The target is a DNA ligase D 3'-phosphoesterase domain-containing protein: MALESYKKKRKFEKTPEPKGKVGKSKEGEGRFVVQEHDASHLHYDLRLEIEGVLKSWVIPKVPPKIEGIKRLAMQTEDHPVDYIDFAGVIPKGSYGAGTVKIWDKGKFKMLPDSKTRPEDGNLSFSLEGDKLKGKYALINTGSRKWLFFKMKKD

The starting design is a 72-residue minibinder: QPMTFAELLEKILGMSKEEARKVFDDYMAKYDIDDEWKRLLEMLFDELMKNPDPDEEFLEIIKEDFDFDFLQ

A model of the two together, with the target as the first chain:
């Protein structure tokens, strides 16, 4: 069921995080966000609006603005599309306790040779963010383990 | 000197799965790590135990991305 894992991890009376619902989205394009999450250790959450949810990855270190840097991206539970604008404090005792800030946001568009869902394989897309601009790849290397990097220009 | 998580992962890759699990669990219990990070690190541990001889590119990414510890 959509968002089942997201909802199982949270008590919505104890967190400002949205309960949310599955939204609507166009195939092959949508919004993206990168949220900076200051918890036990600072990390980043990349989210792509796909099939009415935010497909999500945790990236342990600052996302690459330039070519030549590959980051680990661990796929996590889908988030409701309402989460895309979330910033604030998740209280101690809740899943993911810490401070969330918007680090980057904008639009993405899948490149012609990309899959359109992470369940189907590797993704390649353009990003139109304030920080992340150009062509990017998310490459699956096993189960929930992905690599995230800016693609070289042809 | 505190051990970074990258150093922990390199250490456990040379161990049996039983030894690796104990060392990993001891590390995770030593620090006050939030539930989301615990889940992420557990998933990474499980992936590494499935393929205990990962390629050198992956190990270099891990060294860079996890060059930190949880002591605060």
């Amino acid at each position: 069921m959509a968002l089942e894992s997201y909802k199982k991890k949270r008590k919505f009376e104890k967190t400002p995080e949205p309960k949310g619902k599955v939204g609507k989205s166009k195939e092959g394009e949508g919004r993206f966000v990168v949220q900076e999450h200051d918890a036990s250790h600072l990390h980043y959450d990349l989210r792509l609006e796909i099939e009415g949810v935010l497909k999500s990855w945790v990236i342990p270190k600052v996302p690459p603005k330039i070519e030549g840097i590959k980051r680990l991206a661990m796929q996590t539970e889908d988030h409701p599309v309402d989460y895309i604008d979330f910033a604030g404090v998740i209280p101690k005792g809740s899943y993911g306790a810490g401070t969330v800030k918007i680090w980057d946001k904008g639009k993405f568009k899948m490149l012609p040779d990309s899959k359109t869902r992470p369940e189907d394989g590797n993704l390649s897309f353009s990003l139109e963010g304030d920080k992340l601009k150009g062509k990017y790849a998310l490459i699956n290397t096993g189960s929930r383990k992905w690599l995230f990097f800016k693609m070289k220009k042809d | 000197q505190p051990m970074t998580f990258a150093e922990l992962l390199e250490k456990i890759l040379g161990m049996s799965k039983e030894e690796a699990r104990k060392v990993f669990d001891d590390y995770m219990a030593k620090y006050d790590i939030d539930d989301e990070w615990k889940r992420l690190l557990e998933m990474l541990f499980d992936e590494l135990m499935k393929n205990p001889d990962p390629d050198e590119e992956f190990l270099e990414i891990i060294k860079e991305d996890f060059d930190f510890d949880f002591l605060q």

The target site has a nonpolar patch formed by V58, P60, L72, M74 and L147. Beside it lie the target's H37, S40, H41, H43, D45 and Y95, and around it the basic residues K9, K61, K70, R71, R144 and K145. The binder meets this surface with helices 3 and 4 and their neighboring loops. All structures and binding effects here are computed predictions, not measurements. Each mutant is made from, and compared with, the best design so far, called the baseline.

Does I33→T/L40→V/E64→W weaken predicted binding? Yes, it does, and the baseline stays. In helix 3, the binder's L40 rests against target V58 and M74, whereas the shorter valine reaches only V58. In helix 4, the binder's E64 forms a salt bridge with target R71 and a backbone hydrogen bond to target K61, and tryptophan keeps neither. Binder loop position 33 only grazes the target either way. Lost packing and lost charge pairing are both plausible causes.

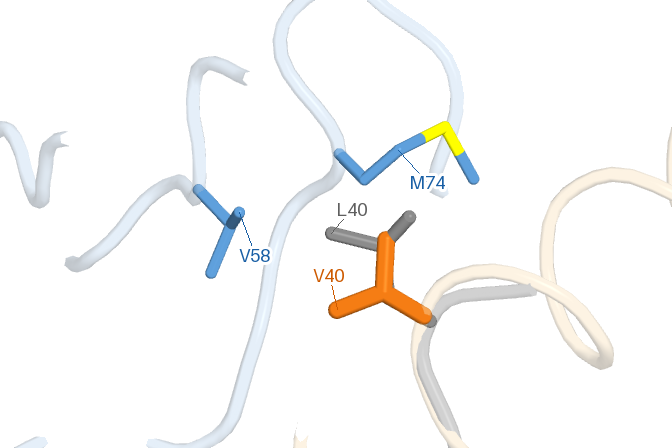
L40→V beside target V58 and M74, with the old side chain in gray, the new one in orange and target residues in blue. The close-ups each come from a single predicted structure, whose polar contacts are dashed; the text goes by what most predictions agree on, which may be fewer bonds.

Judge the L40→I/E47→D/D69→G mutant: does predicted binding drop? No, it climbs, and this mutant becomes the baseline. Isoleucine at binder position 40 keeps contact with both target V58 and M74. Further along helix 3, E47 lies against target K145 and hydrogen bonds to target S143, while the shorter aspartate forms a salt bridge with that lysine. Binder loop position 69 has no lasting target contact before or after. The new charge pair is a likely contributor, though the mutations are not tested separately.

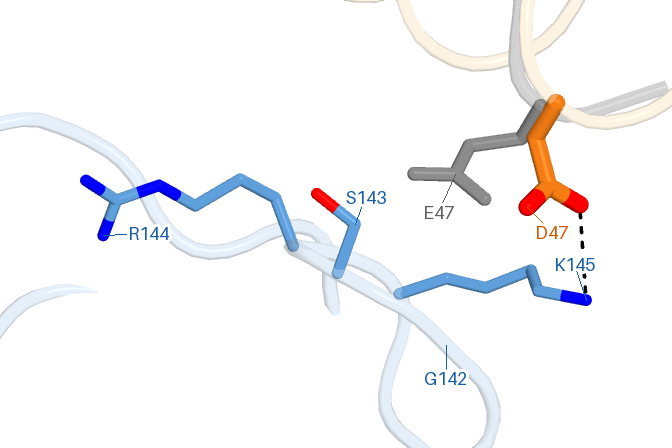
E47→D beside target G142, S143, R144 and K145.

Does E64→Q hurt modelled binding? No, it is essentially unchanged, and the mutation is not kept. Glutamine preserves the backbone hydrogen bond from helix 4 to target K61, but gives up the packing against that lysine and the salt bridge to target R71. In this baseline, the charge at binder position 64 appears dispensable.

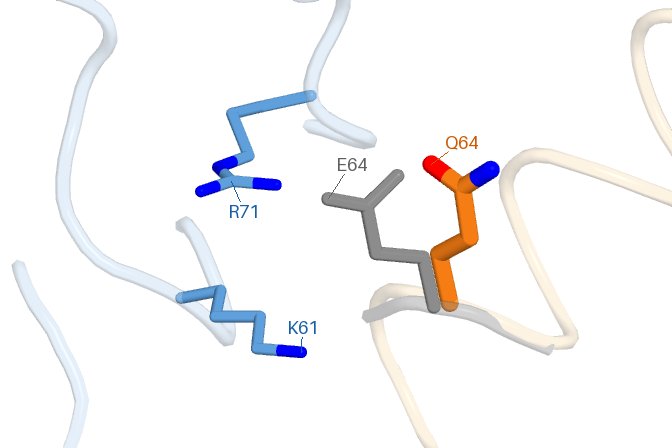
E64→Q beside target K61 and R71.

Say we put D32→E/I33→Y/R39→K into the binder. Gain, loss, or no real change in predicted binding? A large loss, so the baseline stands. Binder loop positions 32 and 33 only brush target S40, before and after. In helix 3, lysine at position 39 lies against the similarly charged target K9, just as arginine does. Elsewhere, binder E64 and F70 lose packing against target K61 and S40, respectively, while binder D67 gains a salt bridge to target K61. These shifts do not readily explain so large a drop.

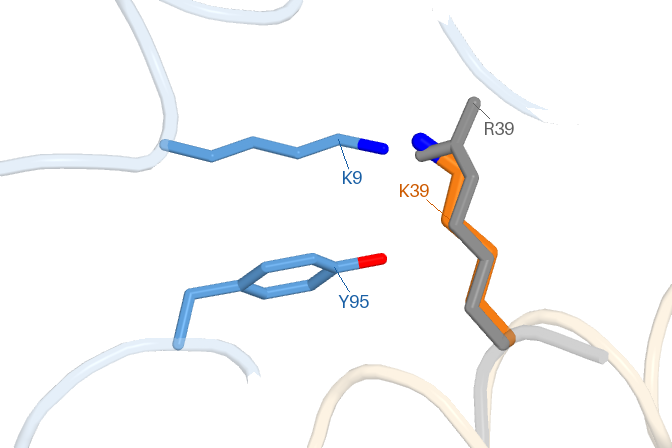
R39→K beside target K9 and Y95.

Where does R39→M/F58→Y/F68→Y stand relative to the baseline in predicted binding? Behind it, so it is set aside. Methionine at binder position 39 removes a positive charge near target K9, but also most of the contact. In helix 4, tyrosine at position 58 meets target L72, where phenylalanine meets target K145. Tyrosine at binder loop position 68 stays against target H41 and adds a hydrogen bond to the backbone of target P60. Meanwhile, binder L44 loses contact with target L72. Disturbed packing may outweigh the new polar contact, but no single mutation can be blamed.

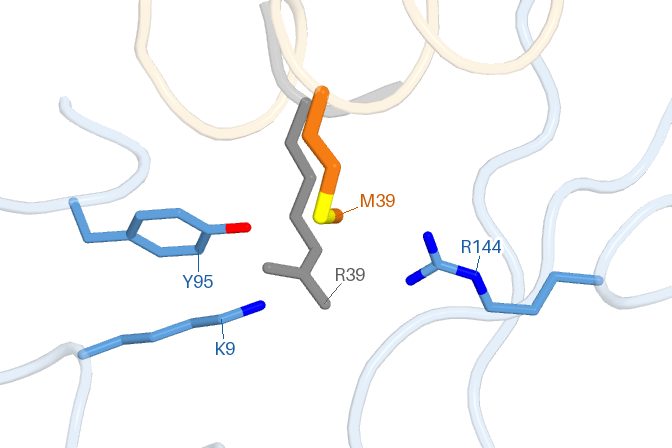
R39→M beside target K9, Y95 and R144.

Does P54→I undermine the baseline's predicted binding? No, the mutant keeps pace, though it is not adopted. This binder loop position makes no sustained target contact as either proline or isoleucine. Nearby, binder F58 gains contact with target T141 and L147, while binder L44 loses target L72 and binder E64 loses its salt bridge to target R71. These indirect changes may roughly cancel.

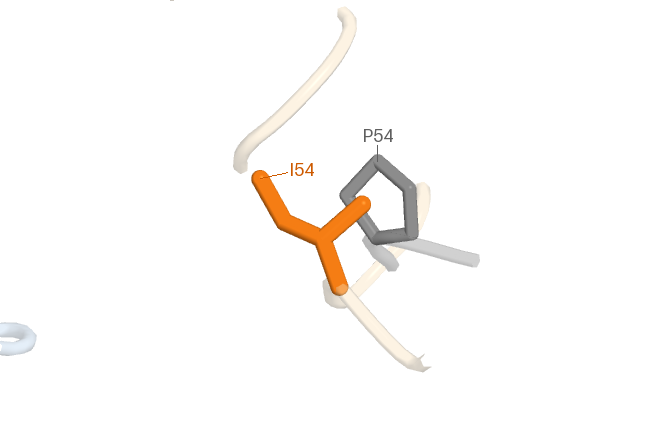
P54→I, with no target residue close enough to be drawn.

Does W37→G/L44→Y/F58→Y weaken computed binding? Yes, greatly, and the baseline is retained. The binder's W37, in helix 3, lies against target H41, H43 and P60, hydrogen bonding to H43 and the backbone of H41. Binder L44 covers target L72 and M74, and binder F58 meets target K145. The mutant cannot be placed reliably, so its contacts are unknown. Glycine removes the whole indole ring and tends to destabilize helices, while tyrosine at position 44 may crowd the nonpolar patch.

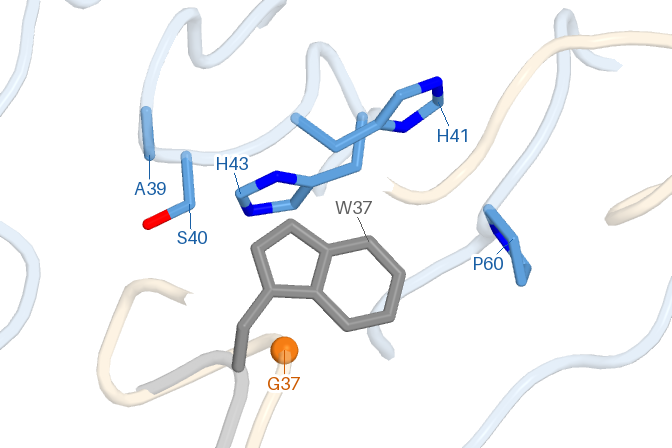
W37→G, laid onto the earlier design's pose, beside target H41, H43 and P60.

Judge the W37→T/R39→L/E64→D mutant: does predicted binding drop? Yes, it drops sharply, and nothing is carried forward. Threonine at binder position 37 touches target S40 but replaces none of tryptophan's contacts with target H41, H43 and P60. Leucine at binder position 39 only skims target K9 and Y95. Aspartate at binder position 64 forms salt bridges with target K61 and R71. With that charge pairing available, the missing tryptophan is the likeliest cause, although it is not isolated.

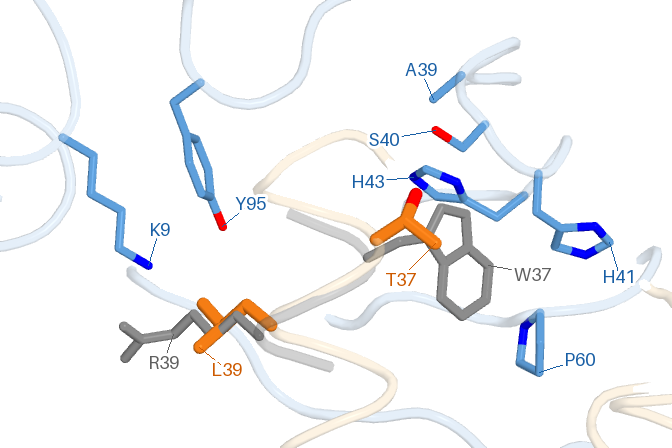
W37→T/R39→L beside target K9, S40, H41, H43, P60 and Y95.

Does D34→V/D35→S/L44→E hurt expected binding? Yes, badly, so the baseline holds. The binder's D34, in the loop before helix 3, hydrogen bonds to target S40, and its neighbor D35 touches target Y95. Binder L44 sits against target L72 and M74. No dependable arrangement emerges for the mutant complex. One reasonable inference is that glutamate at position 44 would have to shed water to face nonpolar side chains, which is costly for a charged group. The other mutations may also contribute.

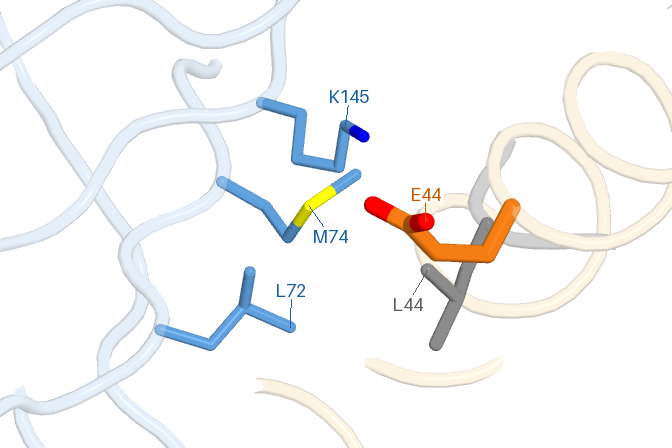
L44→E, laid onto the earlier design's pose, beside target L72, M74 and K145.

Say we build E57→H/E64→L/D65→Y into the binder. Gain, loss, or no real change in modelled binding? A large loss, and the mutant is dropped. These acidic residues of helix 4 face a basic stretch of the target: binder E57 pairs with target K70, and binder E64 and D65 with target R71. D65 also touches target P60 and hydrogen bonds to the backbone of target L72. The mutant's placement is too uncertain to give contacts, but stripping these charges plausibly spoils the electrostatic match.

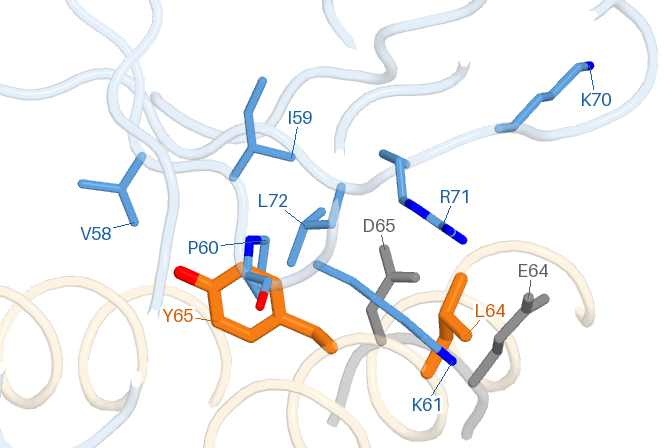
E64→L/D65→Y, laid onto the earlier design's pose, beside target P60, K61, K70, R71 and L72.

Where does E57→H/D65→L stand against the baseline in predicted binding? Far behind, and it is not kept. Again the binder has no reliable position on the target, even with its E64 intact. Leucine at position 65 cannot supply aspartate's salt bridge to target R71 or a side-chain hydrogen bond, and a mostly neutral histidine at position 57 is a poor partner for target K70. At least one of binder E57 and D65 therefore seems important.

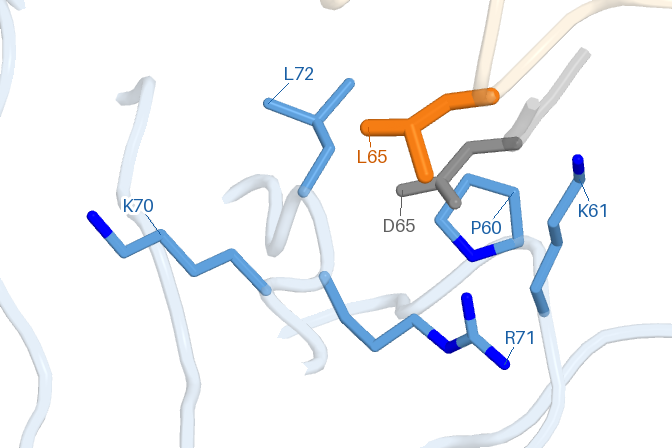
D65→L beside target P60, K61, K70, R71 and L72.

Does F68→M undermine the baseline's computed binding? Yes, severely, so phenylalanine stays. Both side chains touch target H41 from the loop after helix 4. Elsewhere, binder R39 and E64 lose packing against target K9 and K61, respectively, while binder M43 and D67 gain contacts. The contacts alone do not explain the size of the loss. A flat, rigid ring may suit the target histidine better than a flexible chain does.

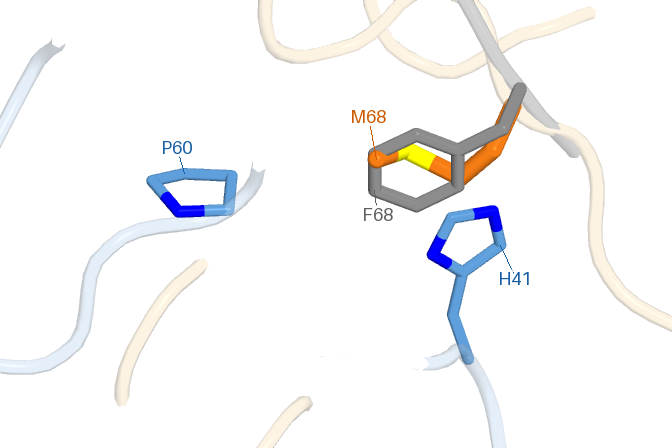
F68→M beside target H41 and P60.

Does F58→M weaken predicted binding? No, it strengthens it, and the mutant becomes the baseline. From helix 4, phenylalanine leans on target K145, whereas methionine settles against target T141 and L147. Its flexibility probably lets it fit this edge of the nonpolar patch better. The same substitution thus has opposite effects at binder positions 58 and 68, which shows how much the surroundings matter.

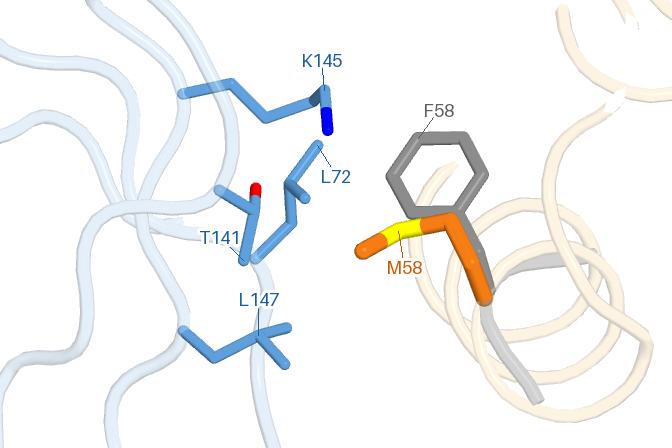
F58→M beside target L72, T141, K145 and L147.

Judge the I33→L/E64→Q mutant: does modelled binding drop? Yes, it drops, and the baseline is unchanged. Binder position 33 only grazes target S40 with either side chain. Binder E64 now forms salt bridges with both target K61 and R71, and glutamine offers just a backbone hydrogen bond to K61. Since E64→Q alone is neutral in the earlier baseline, either the charge matters more here or I33→L carries a cost that the contacts do not reveal.

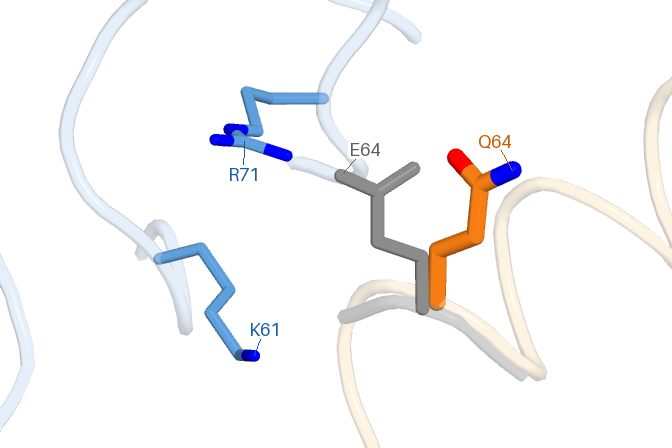
E64→Q beside target K61 and R71.

Does D34→T/E36→Y hurt predicted binding? No, it helps, and both mutations enter the baseline. In helix 3, the binder's E36 touches target Y95 and G96 but sits near the similarly charged target D45. Tyrosine keeps those contacts with Y95 and G96, removes the charge, and both rests against and hydrogen bonds to target H37 and H43. Threonine at binder position 34 gives up the hydrogen bonds to target S40, and binder W37 shifts its hydrogen bonding to the backbone of target A39. The tyrosine plausibly more than repays these losses, though neither mutation is tested alone.

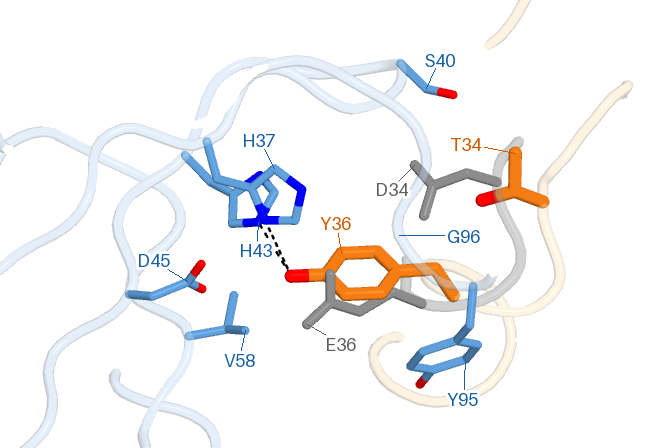
D34→T/E36→Y beside target H37, S40, H43, D45, Y95 and G96.

Say we introduce T34→D/Y36→S/I62→Y. Gain, loss, or no real change in predicted binding? Loss, so the baseline stands. Aspartate at binder position 34 restores the hydrogen bonds to target S40. In helix 4, tyrosine at position 62 keeps isoleucine's contact with target L72 and adds a hydrogen bond to target K145. Serine at binder position 36, however, loses target H37 and scarcely reaches target H43, Y95 and G96. Serine is also uncharged, which suggests that tyrosine's size and reach matter beyond relieving repulsion.

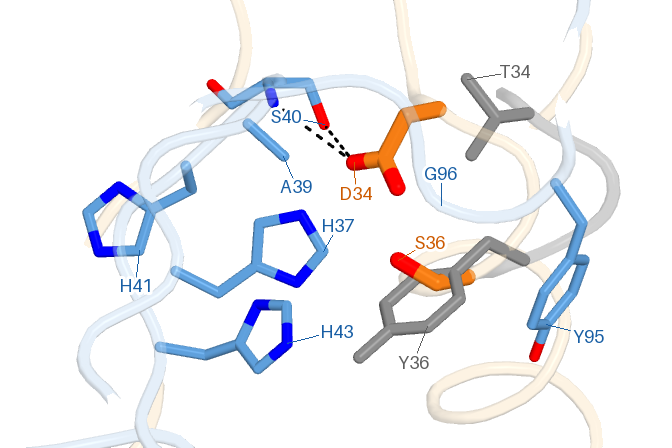
T34→D/Y36→S beside target H37, A39, S40, H43, Y95 and G96.

The best design overall carries D34→T/E36→Y/L40→I/E47→D/F58→M/D69→G and is predicted, with a confidently modelled interface, to bind far better than the start: QPMTFAELLEKILGMSKEEARKVFDDYMAKYDITDYWKRILEMLFDDLMKNPDPDEEMLEIIKEDFDFGFLQ

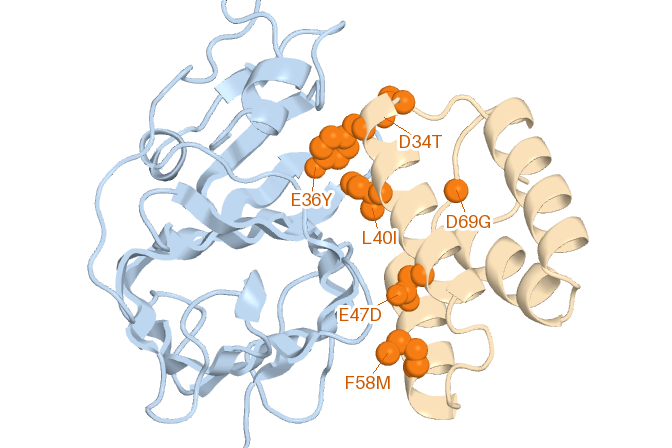
The whole final complex, with the target in pale blue, the binder in pale orange and side chains that differ from the start as orange spheres.

Against this target, the predictions favor aromatic side chains facing the histidines: binder Y36 at target H37 and H43, binder W37 at target H41 and H43, and binder F68 at target H41. They favor nonpolar cover for the central patch, supplied by binder I40, M43, L44, I61, I62 and F66, with a flexible M58 against target T141 and L147. They also favor acids opposite the basic rim: binder D47 at target K145, binder E57 at target K70, binder D65 at target R71 and, less decisively, binder E64 at target K61 and R71.

The preferences for M58 and F68 rest on single mutations, while the others are inferred mainly from combined mutations and contacts. The predictions argue against small side chains at binder positions 36 and 37, charge or extra bulk at 44, removing the acids at 57 and 65 together, and losing the ring at 68. They also caution against counting on an added hydrogen bond to make up for lost packing.